Antibody mutations against a cyanobacterial SMP-30/gluconolaconase/LRE domain-containing protein

The binder covers a surface of strands and loops, where aliphatic and aromatic side chains lie among charged and polar ones. The target is an SMP-30/gluconolaconase/LRE domain-containing protein from Cyanophyceae, possibly a single domain of it, and the binder is an antibody Fv. None of these binders has been made or tested; structures and binding effects alike are computed.

Target: MKVDTQGNVYSTGPGGVWIFSPEGKLIDKIAVPEVATNLAWGDQNNQTLYVTANTSVYRIRLQIPGLVSY

Starting design: VH: EVQLVESGGDLVKPGGSLKLSCAASRFPVSILSMSWVRQTPDKRLEWVATISSDGGETYYPDSVKGRFTISRDNAKNTLYLQMSSLRSEDTAMYYCARSFLRILEYWGQGTSVTVSS VL: DVVMTQTPLSLPVSLGDQASISCRSSQSLQFSPSITLLHWYLQKPGQSPKVLMYKASNRASGVSDRFSGSGSGTDFTLKISRVEAEDLGVYFCSQSLQLPWTFGAGTKLELK

Here is the predicted structure of the unmutated complex.
């Protein structure tokens, strides 16, 4: 699981990445045609979400930056 | 950079049909929710269609339900809006937009549709 | 449908002025205690709309810190601390809590 700067939680699940509010309400999904295995924020300002799947890596430029992990 | 380019706007007669296209760059149209929003001549914005990220659900306001169909072609990386039974009140600039967290993050430049009666 | 009411519809300013735009919704826009699904879009002359603010108070990428958003529930405000020429255009508030997603009529920020 990874968190953006607004506290939304990004979790791999059936059909891709499931995105929950800080309170745990489902707000959105990112569709991935394979089983998603992991995700990470990267690139300048942490605005690119990378999603790994069995055979692919997906790159998604977003308006909401990810949190920098320690 | 994410880019959305609409095309297919035209002058059509009432009762006519038109298919709009939106070519996406730098992301697959299949991964996030996509929407069409129109701007009428009085400059008001109206949401007209959304397709869910997995493509399994489509949504429309009552003003266009049954006349407009949102679809996509993942191989061409293109979103479509099929419009039928067009009316003068459908005259607008039509924008495609990518939705994330229910926010219209990126908008195209628009394509103009005129329905003259 | 959720009705979005913006005031004023026209806001003449001088460069350097502070500007304030109000948006009211006919229903609460709270998705959750921490999330308000109220957004602001800016349409500059001759351009398409672009996201300016999201979830009431958060600036989109690349938006100047001269912009601030506030409010919760049904009453929302967008403020510009010091208007610059690049800020001119039409500001729309929008809700995405429930379908149909709806927009305010717009506030045109223009020079006196």
């Amino acid at each position: 699981m990874k968190v953006d700067t607004q506290g939304n939680v990004y979790s791999t699940g059936p059909g891709g990445v499931w995105i929950f509010s800080p309170e745990g309400k489902l707000i959105d999904k990112i569709a991935v045609p394979e089983v998603a295995t992991n995700l990470a924020w990267g690139d300048q300002n942490n605005q690119t979400l990378y999603v790994t799947a069995n055979t692919s890596v997906y790159r998604i430029r977003l308006q909401i930056p990810g949190l920098v992990s320690y | 950079e994410v880019q959305l380019v609409e095309s297919g706007g035209d002058l059509v007669k009432p009762g006519g049909s038109l298919k709009l296209s939106c070519a996406a760059s730098r992301f697959p149209v299949s991964i996030l929710s996509m929407s069409w929003v129109r701007q009428t001549p009085d400059k008001r914005l109206e949401w007209v269609a959304t397709i869910s990220s997995d493509g399994g659900e489509t949504y429309y306001p009552d003003s266009v339900k049954g006349r407009f169909t949102i679809s996509r072609d993942n191989a061409k990386n293109t979103l479509y809006l099929q419009m039928s039974s067009l009316r003068s009140e459908d005259t607008a600039m039509y924008y495609c937009a990518r939705s994330f967290l229910r926010i219209l993050e990126y908008w195209g430049q628009g394509t103009s549709v005129t329905v003259s009666s | 449908d959720v009705v979005m009411t913006q005031t004023p519809l026209s806001l003449p300013v001088s460069l350097g002025d502070q500007a304030s735009i109000s948006c009211r919704s006919s229903q609460s826009l709270q998705f959750s205690p921490s999330i308000t699904l109220l957004h602001w879009y800016l349409q500059k002359p001759g351009q398409s709309p672009k996201v300016l603010m999201y979830k009431a108070s958060n600036r989109a990428s690349g938006v100047s810190d001269r912009f601030s958003g506030s409010g919760s529930g049904t009453d929302f405000t967008l403020k510009i601390s010091r208007v610059e020429a690049e800020d001119l255009g039409v500001y729309f508030c929008s809700q995405s809590l429930q379908l149909p997603w709806t927009f305010g009529a717009g506030t045109k920020l223009e020079l006196k």

Numbering runs sequentially along each chain, and binder residues are marked heavy or light. At the start, heavy CDR-H3 lies over target Y10, I19, I30 and L62, light CDR-L1 meets target E23, K25 and I27, and both chains reach target Q63. Each variant is built from, and compared with, the best design so far.

Problem. Weaker or stronger by prediction: the binder with light Y54R?

Solution. Stronger, as modelled, and the mutation is kept. This framework tyrosine rests against target Q6 and I64. Arginine still touches I64 and trades Q6 for a hydrogen bond to Q63, suggesting that a long, flexible donor suits this polar edge. Elsewhere, heavy D54 gains a salt bridge with target K29.

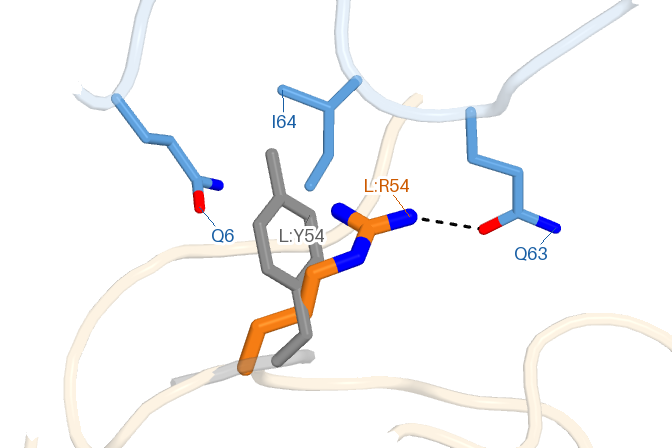
Light Y54R near target Q6, Q63 and I64, with the old side chain gray, the new one orange and target residues blue. These views use one predicted model apiece and draw its polar contacts as dashes; only those that persist from model to model count as bonds in the text.

Problem. Do heavy R98Y and light S34H impair predicted binding?

Solution. Yes, predicted binding is impaired, and both are dropped. In CDR-H3, heavy R98 hydrogen-bonds to the backbone of target R61, whereas tyrosine only grazes Q63. In CDR-L1, light S34 holds target E23 through both backbone and side chain, and histidine keeps just one of those bonds. Either loss could matter.

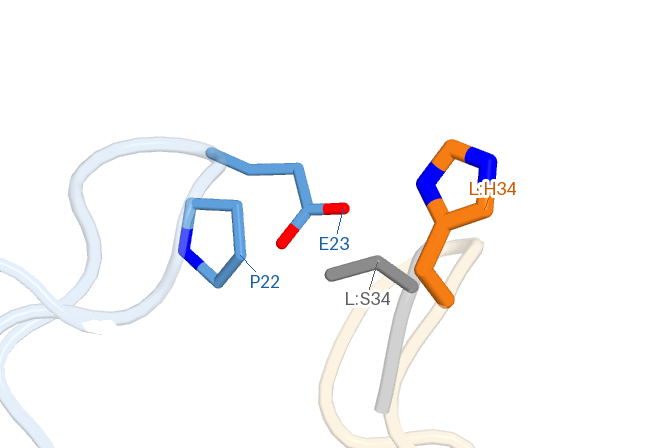
Light S34H beside target P22 and E23.

Problem. Explain what light F31I and S34R do to modelled binding.

Solution. They greatly impair it in the model. Light F31 covers target K25 and I27 and makes a backbone hydrogen bond to K25; isoleucine holds none of this. Arginine at light 34, despite its complementary charge, gives up serine's bonds and hardly reaches target E23. CDR-L1 probably loses its close fit, so neither mutation is kept.

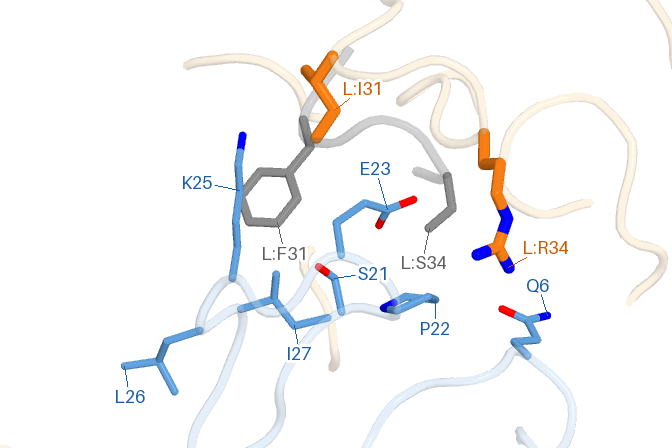
Light F31I and S34R near target E23, K25 and I27.

Problem. Relative to the best design so far, would heavy S33G with light F31Y be expected to raise or lower binding?

Solution. Lower it, most likely, so the pair is discarded. Tyrosine retains the contacts of light F31 and adds a hydrogen bond to the backbone of target L26. Glycine removes the faint contact of heavy S33 with target D28 and may loosen CDR-H1. These contacts do not clearly explain the decline.

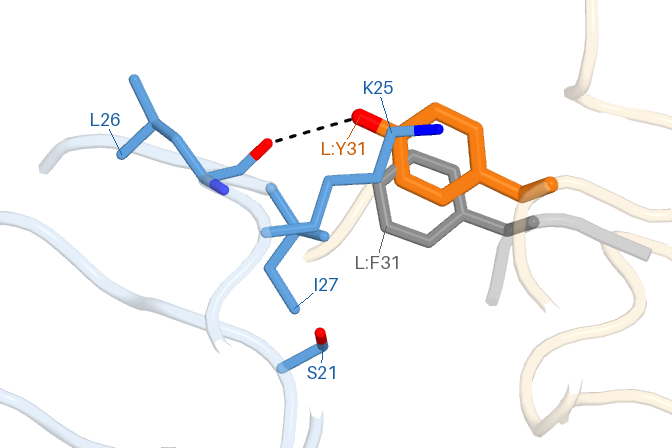
Light F31Y beside target K25, L26 and I27.

Problem. Is predicted binding preserved, improved or reduced following light P33K and W101Y?

Solution. Improved, by prediction, and both carry forward. Lysine lies against target E23 as proline does, and its charge may suit that acid, although no salt bridge appears. Light 101, in CDR-L3, makes no lasting contact as either residue. Nearby, light S32 settles against E23, but neither mutation can be credited alone.

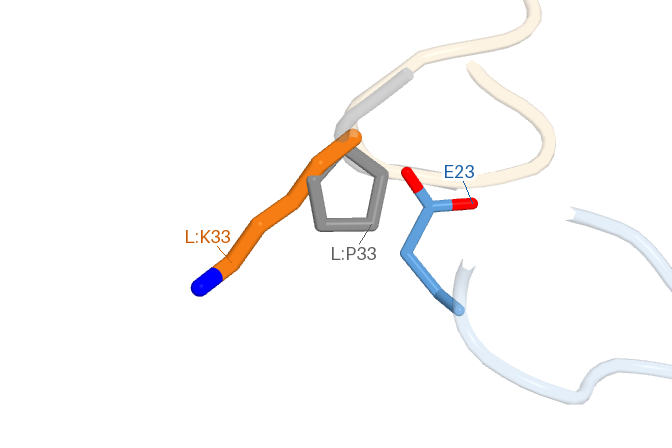
Light P33K next to target E23.

Problem. Weaker or stronger in the model: the binder with heavy R102Y?

Solution. Predicted to be much weaker, so arginine stays. This CDR-H3 residue only brushes target I27 and D28, and tyrosine sits more fully against I27. However, light S32 and K33 lose their packing against target E23. The ring may disturb the neighboring light loop, or the positive charge near D28 may be missed.

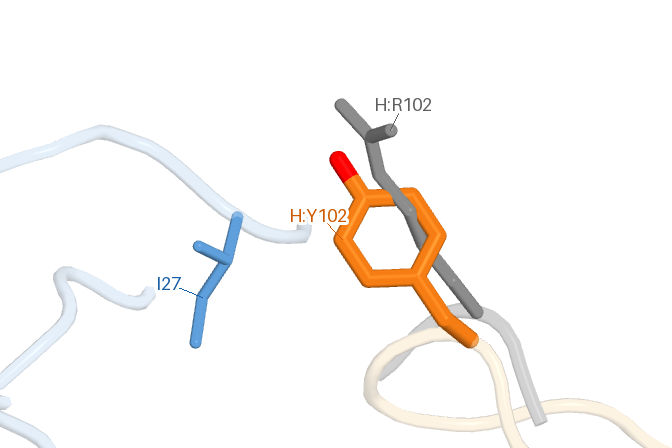
Heavy R102Y beside target I27.

Problem. Do heavy D54Y and G56D impair modelled binding?

Solution. No, they improve modelled binding, and both are adopted. Heavy D54, in CDR-H2, offers a salt bridge to target K29. Tyrosine instead spreads over target P14, G15, K29 and A31, hydrogen-bonding to W18 and to the backbone of P14 and G16. A glycine-rich loop leaves backbone accessible, which plausibly suits a flat ring with a hydroxyl. Heavy 56 stays off the target, though an indirect contribution is possible.

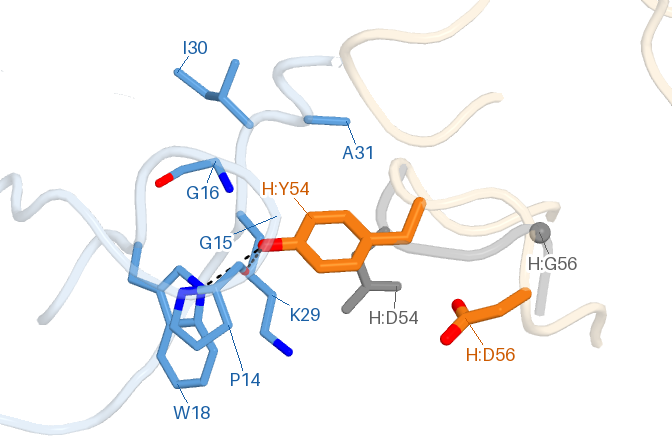
Heavy D54Y and G56D with target P14, G15, G16, W18, K29 and A31.

Problem. Explain what light S32R does to predicted binding.

Solution. It severely impairs predicted binding and is rejected. Serine both touches and hydrogen-bonds to target E23, while arginine merely touches it. Heavy Y54 also loses its bonds to target G16 and W18, hinting that the bulky residue shifts the whole binder. Opposite charges do not guarantee a fit.

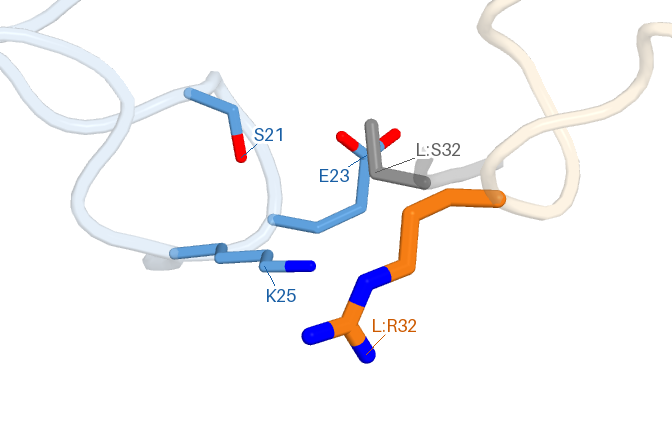
Light S32R near target S21, E23 and K25.

Problem. Would light F31V with S32T be expected to raise or lower binding?

Solution. Lower it sharply, most likely, and neither is retained. Threonine preserves serine's contacts with target E23. Valine touches K25 but loses phenylalanine's backbone bond and its reach to I27, and heavy Y54 again loses bonds. As with isoleucine, a branched aliphatic seems a poor substitute for the ring, though threonine may share the blame.

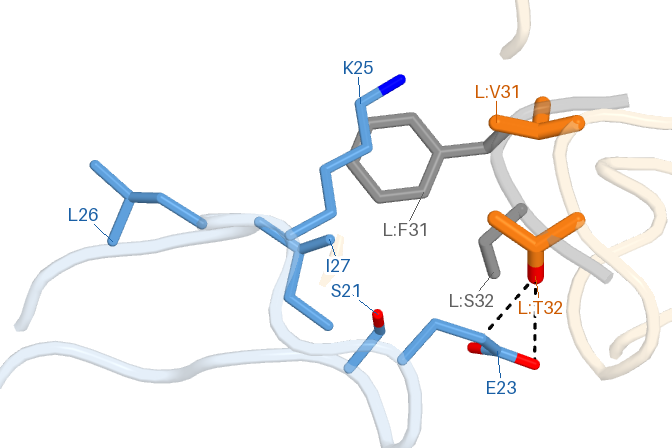
Light F31V and S32T near target E23, K25 and I27.

Problem. Is modelled binding preserved, improved or reduced following heavy Y54D and light S34G?

Solution. Greatly reduced in the model, so both are dropped. Aspartate abandons the tyrosine's network around target P14 to W18 and only skims A31. Glycine loses both bonds of light S34 to target E23. Two separate footholds disappear together, so their costs cannot be separated.

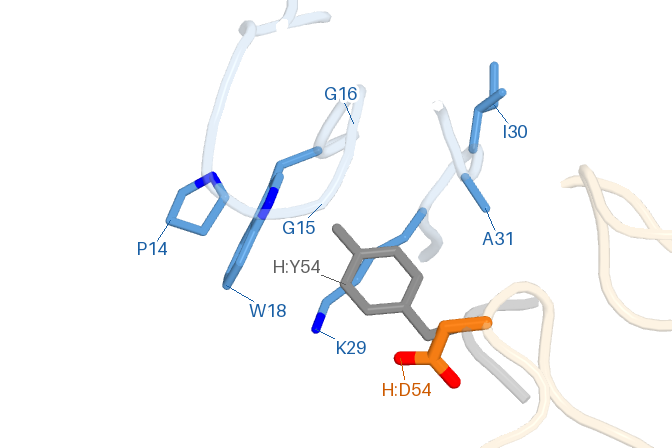
Heavy Y54D near target P14, G15, G16, W18 and A31.

Problem. Weaker or stronger by prediction: the binder with heavy S30I and light S32F?

Solution. Far weaker, as predicted, and the variant is discarded. Beforehand, heavy S30 in CDR-H1 grazes target A31 and light S32 hydrogen-bonds to target E23. Afterwards the binder cannot be placed reliably, so its new contacts are unknown. Phenylalanine has no hydroxyl to offer E23, which is one possible cause.

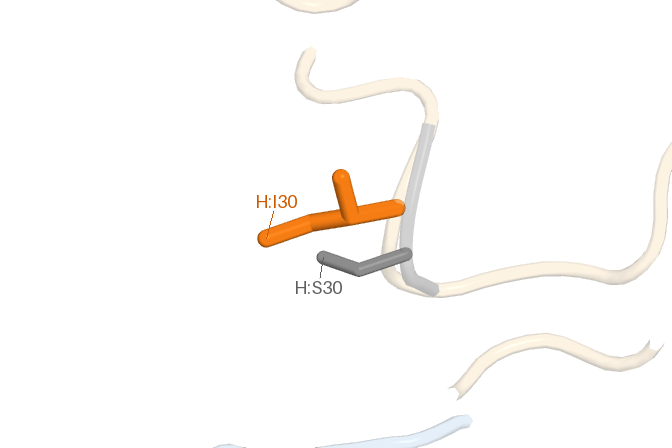
Heavy S30I, with no target residue near enough to draw.

Problem. Does light Q98D impair predicted binding?

Solution. No; predicted binding is left about the same. Neither glutamine nor aspartate at this CDR-L3 position makes a lasting target contact, which probably explains why the added charge matters little. The best design so far keeps glutamine.

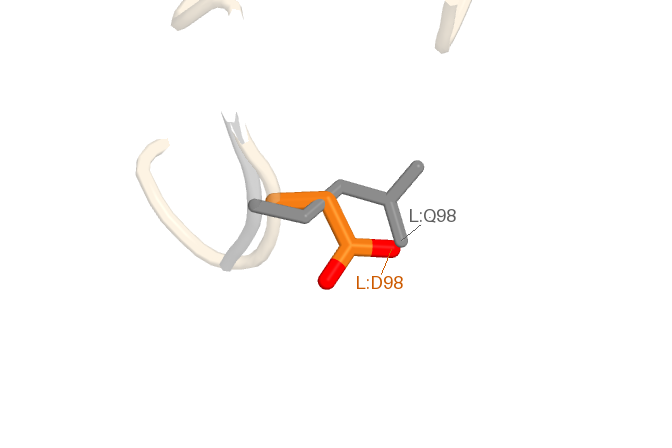
Light Q98D, with no target residue within drawing range.

Problem. Explain what heavy Y106G does to computed binding.

Solution. It greatly impairs computed binding, so tyrosine stays. At the end of CDR-H3, heavy Y106 lies against target Q63 and hydrogen-bonds to it, and glycine does neither. Heavy L32 also loses target I30, and heavy Y54 loses P14 and G16, suggesting that the ring helps orient the binder.

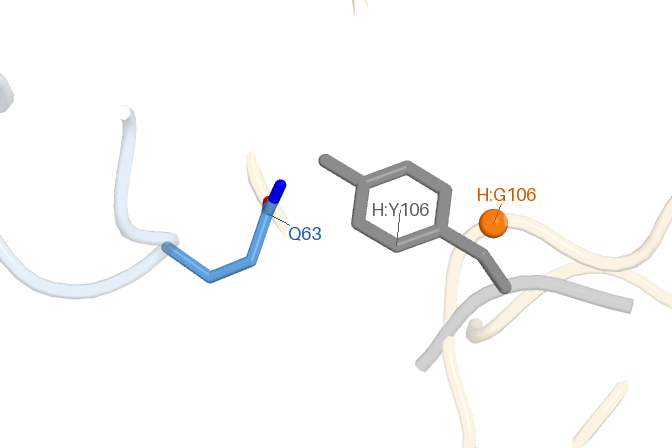
Heavy Y106G beside target Q63.

Problem. Relative to the best design so far, would heavy Y54D with light R54Y be expected to raise or lower binding?

Solution. Lower it greatly, most likely, and both reversions are rejected. The heavy aspartate regains its salt bridge to target K29 but forfeits the tyrosine's broad network. The light tyrosine returns to target Q6 and I64, giving up arginine's contact with Q63. This fits the earlier gains at these positions without ranking them.

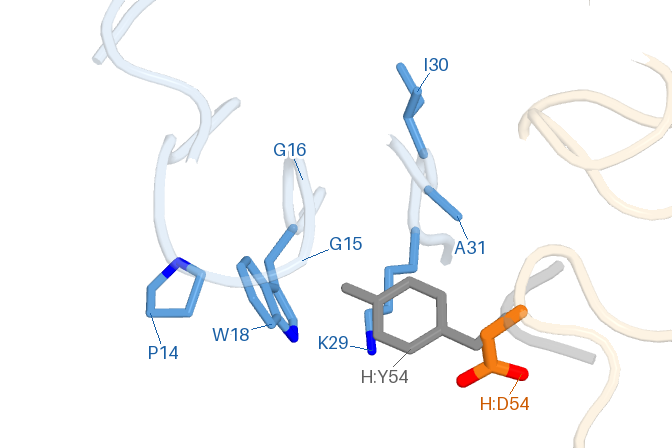
Heavy Y54D near target P14, G16, W18 and K29.

Problem. Is predicted binding preserved, improved or reduced following heavy E105Q?

Solution. Reduced, by prediction, so glutamate remains. In CDR-H3 it rests against target Q63, whereas glutamine hydrogen-bonds to the backbone of L62. Heavy L101 meanwhile loses target I27 and gains I64. The negative charge may help position the loop, but the contacts give no clear explanation.

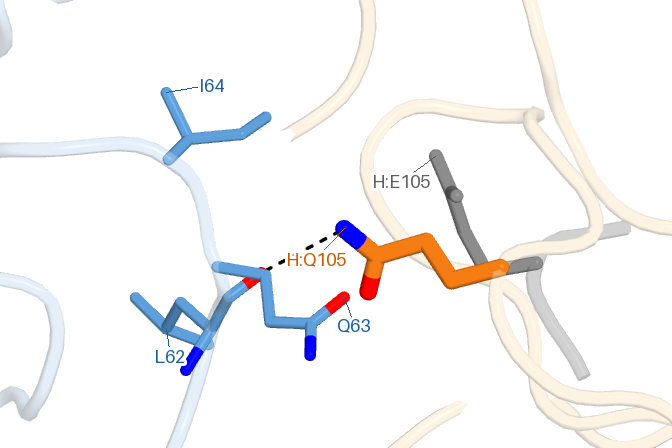
Heavy E105Q beside target L62, Q63 and I64.

Problem. Weaker or stronger in the model: the binder with heavy L101R?

Solution. Much weaker in the model, so leucine stays. This CDR-H3 residue nestles against target I19 and I27 and makes a backbone bond to D28. Arginine keeps all that and adds contact with I64, a salt bridge to D4 and a hydrogen bond to Q6. Bringing a charge into this hydrophobic patch probably costs more than the new bonds repay.

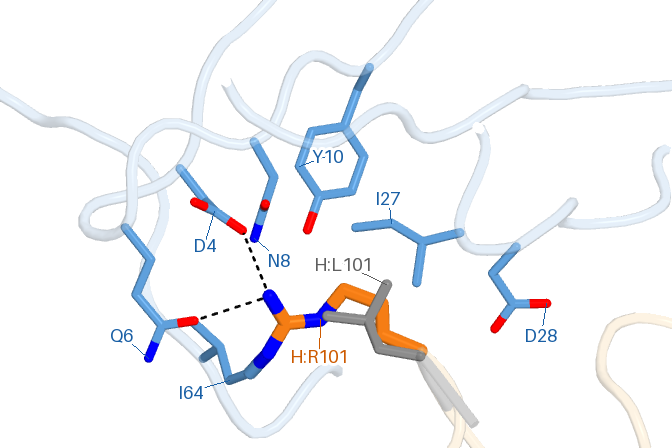
Heavy L101R among target D4, Q6, I27, D28 and I64.

Problem. Do heavy T58I and light P100S impair modelled binding?

Solution. No, they improve modelled binding, and both are kept. Neither position, in CDR-H2 and CDR-L3 respectively, holds the target before or after. Yet heavy I31 gains contact with target I30, and heavy Y54 adds a bond to the backbone of target G15. The benefit is presumably indirect, perhaps through loop shape, and cannot be assigned to either mutation.

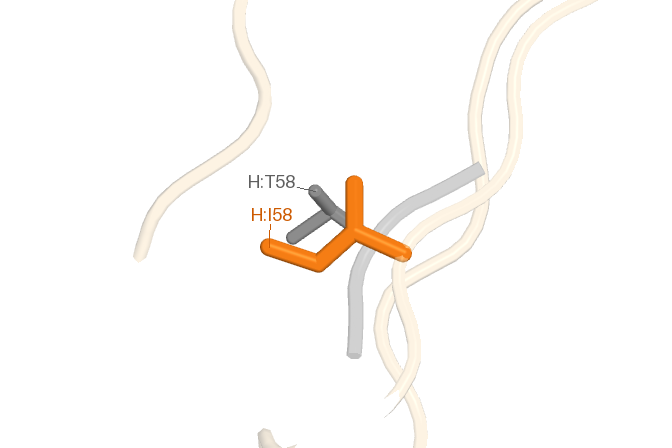
Heavy T58I, with no target residue close enough to show.

Problem. Explain what heavy S53Y does to predicted binding.

Solution. It sharply impairs predicted binding and is dropped. This CDR-H2 serine hydrogen-bonds to the backbone of target K29. Tyrosine leans on K29 and A31 without that bond, while heavy I31, L32 and Y54 each lose a contact. A second ring here probably crowds its neighbors.

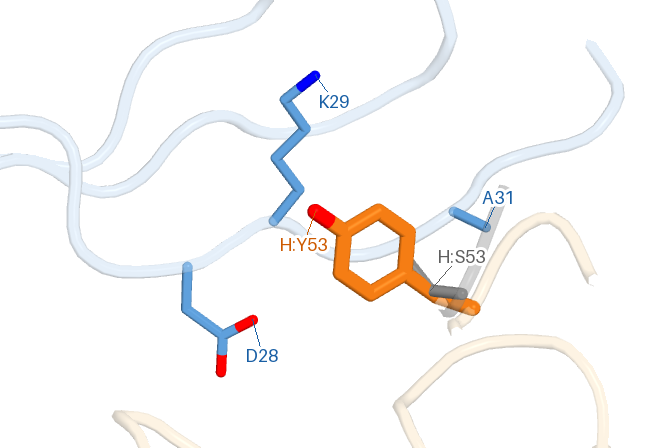
Heavy S53Y near target D28, K29 and A31.

The overall best design carries heavy D54Y, G56D and T58I with light P33K, Y54R, P100S and W101Y. It is predicted to bind far better than the starting design, with a confidently modelled interface.

Final design: VH: EVQLVESGGDLVKPGGSLKLSCAASRFPVSILSMSWVRQTPDKRLEWVATISSYGDEIYYPDSVKGRFTISRDNAKNTLYLQMSSLRSEDTAMYYCARSFLRILEYWGQGTSVTVSS VL: DVVMTQTPLSLPVSLGDQASISCRSSQSLQFSKSITLLHWYLQKPGQSPKVLMRKASNRASGVSDRFSGSGSGTDFTLKISRVEAEDLGVYFCSQSLQLSYTFGAGTKLELK

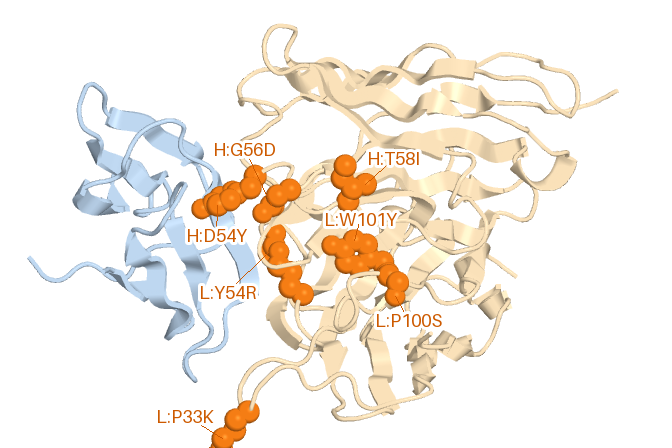
The final complex, with the target pale blue, the binder pale orange and side chains that differ from the start as orange spheres.

Against this target, the predictions favor a hydrophobic center: heavy F100 and L101 over target Y10, I19, I27 and L62, with heavy I31 and L32 over target I30 and I60. They favor tyrosine at heavy 54 for the target's P14 to G16 loop, beside a small serine at heavy 53 that reaches the backbone of target K29. Around target Q63 they favor heavy Y106, heavy E105 and light R54, and near target I27 they prefer arginine to tyrosine at heavy 102.

In CDR-L1, they favor phenylalanine at light 31 across target K25 and I27, and serines at light 32 and 34 for target E23, although the evidence for light 31 and 34 comes only from paired mutations. They disfavor bulk in place of the hydrogen-bonding serines, arginine at heavy 101 and removal of the aromatic anchors, even when the change adds contacts elsewhere.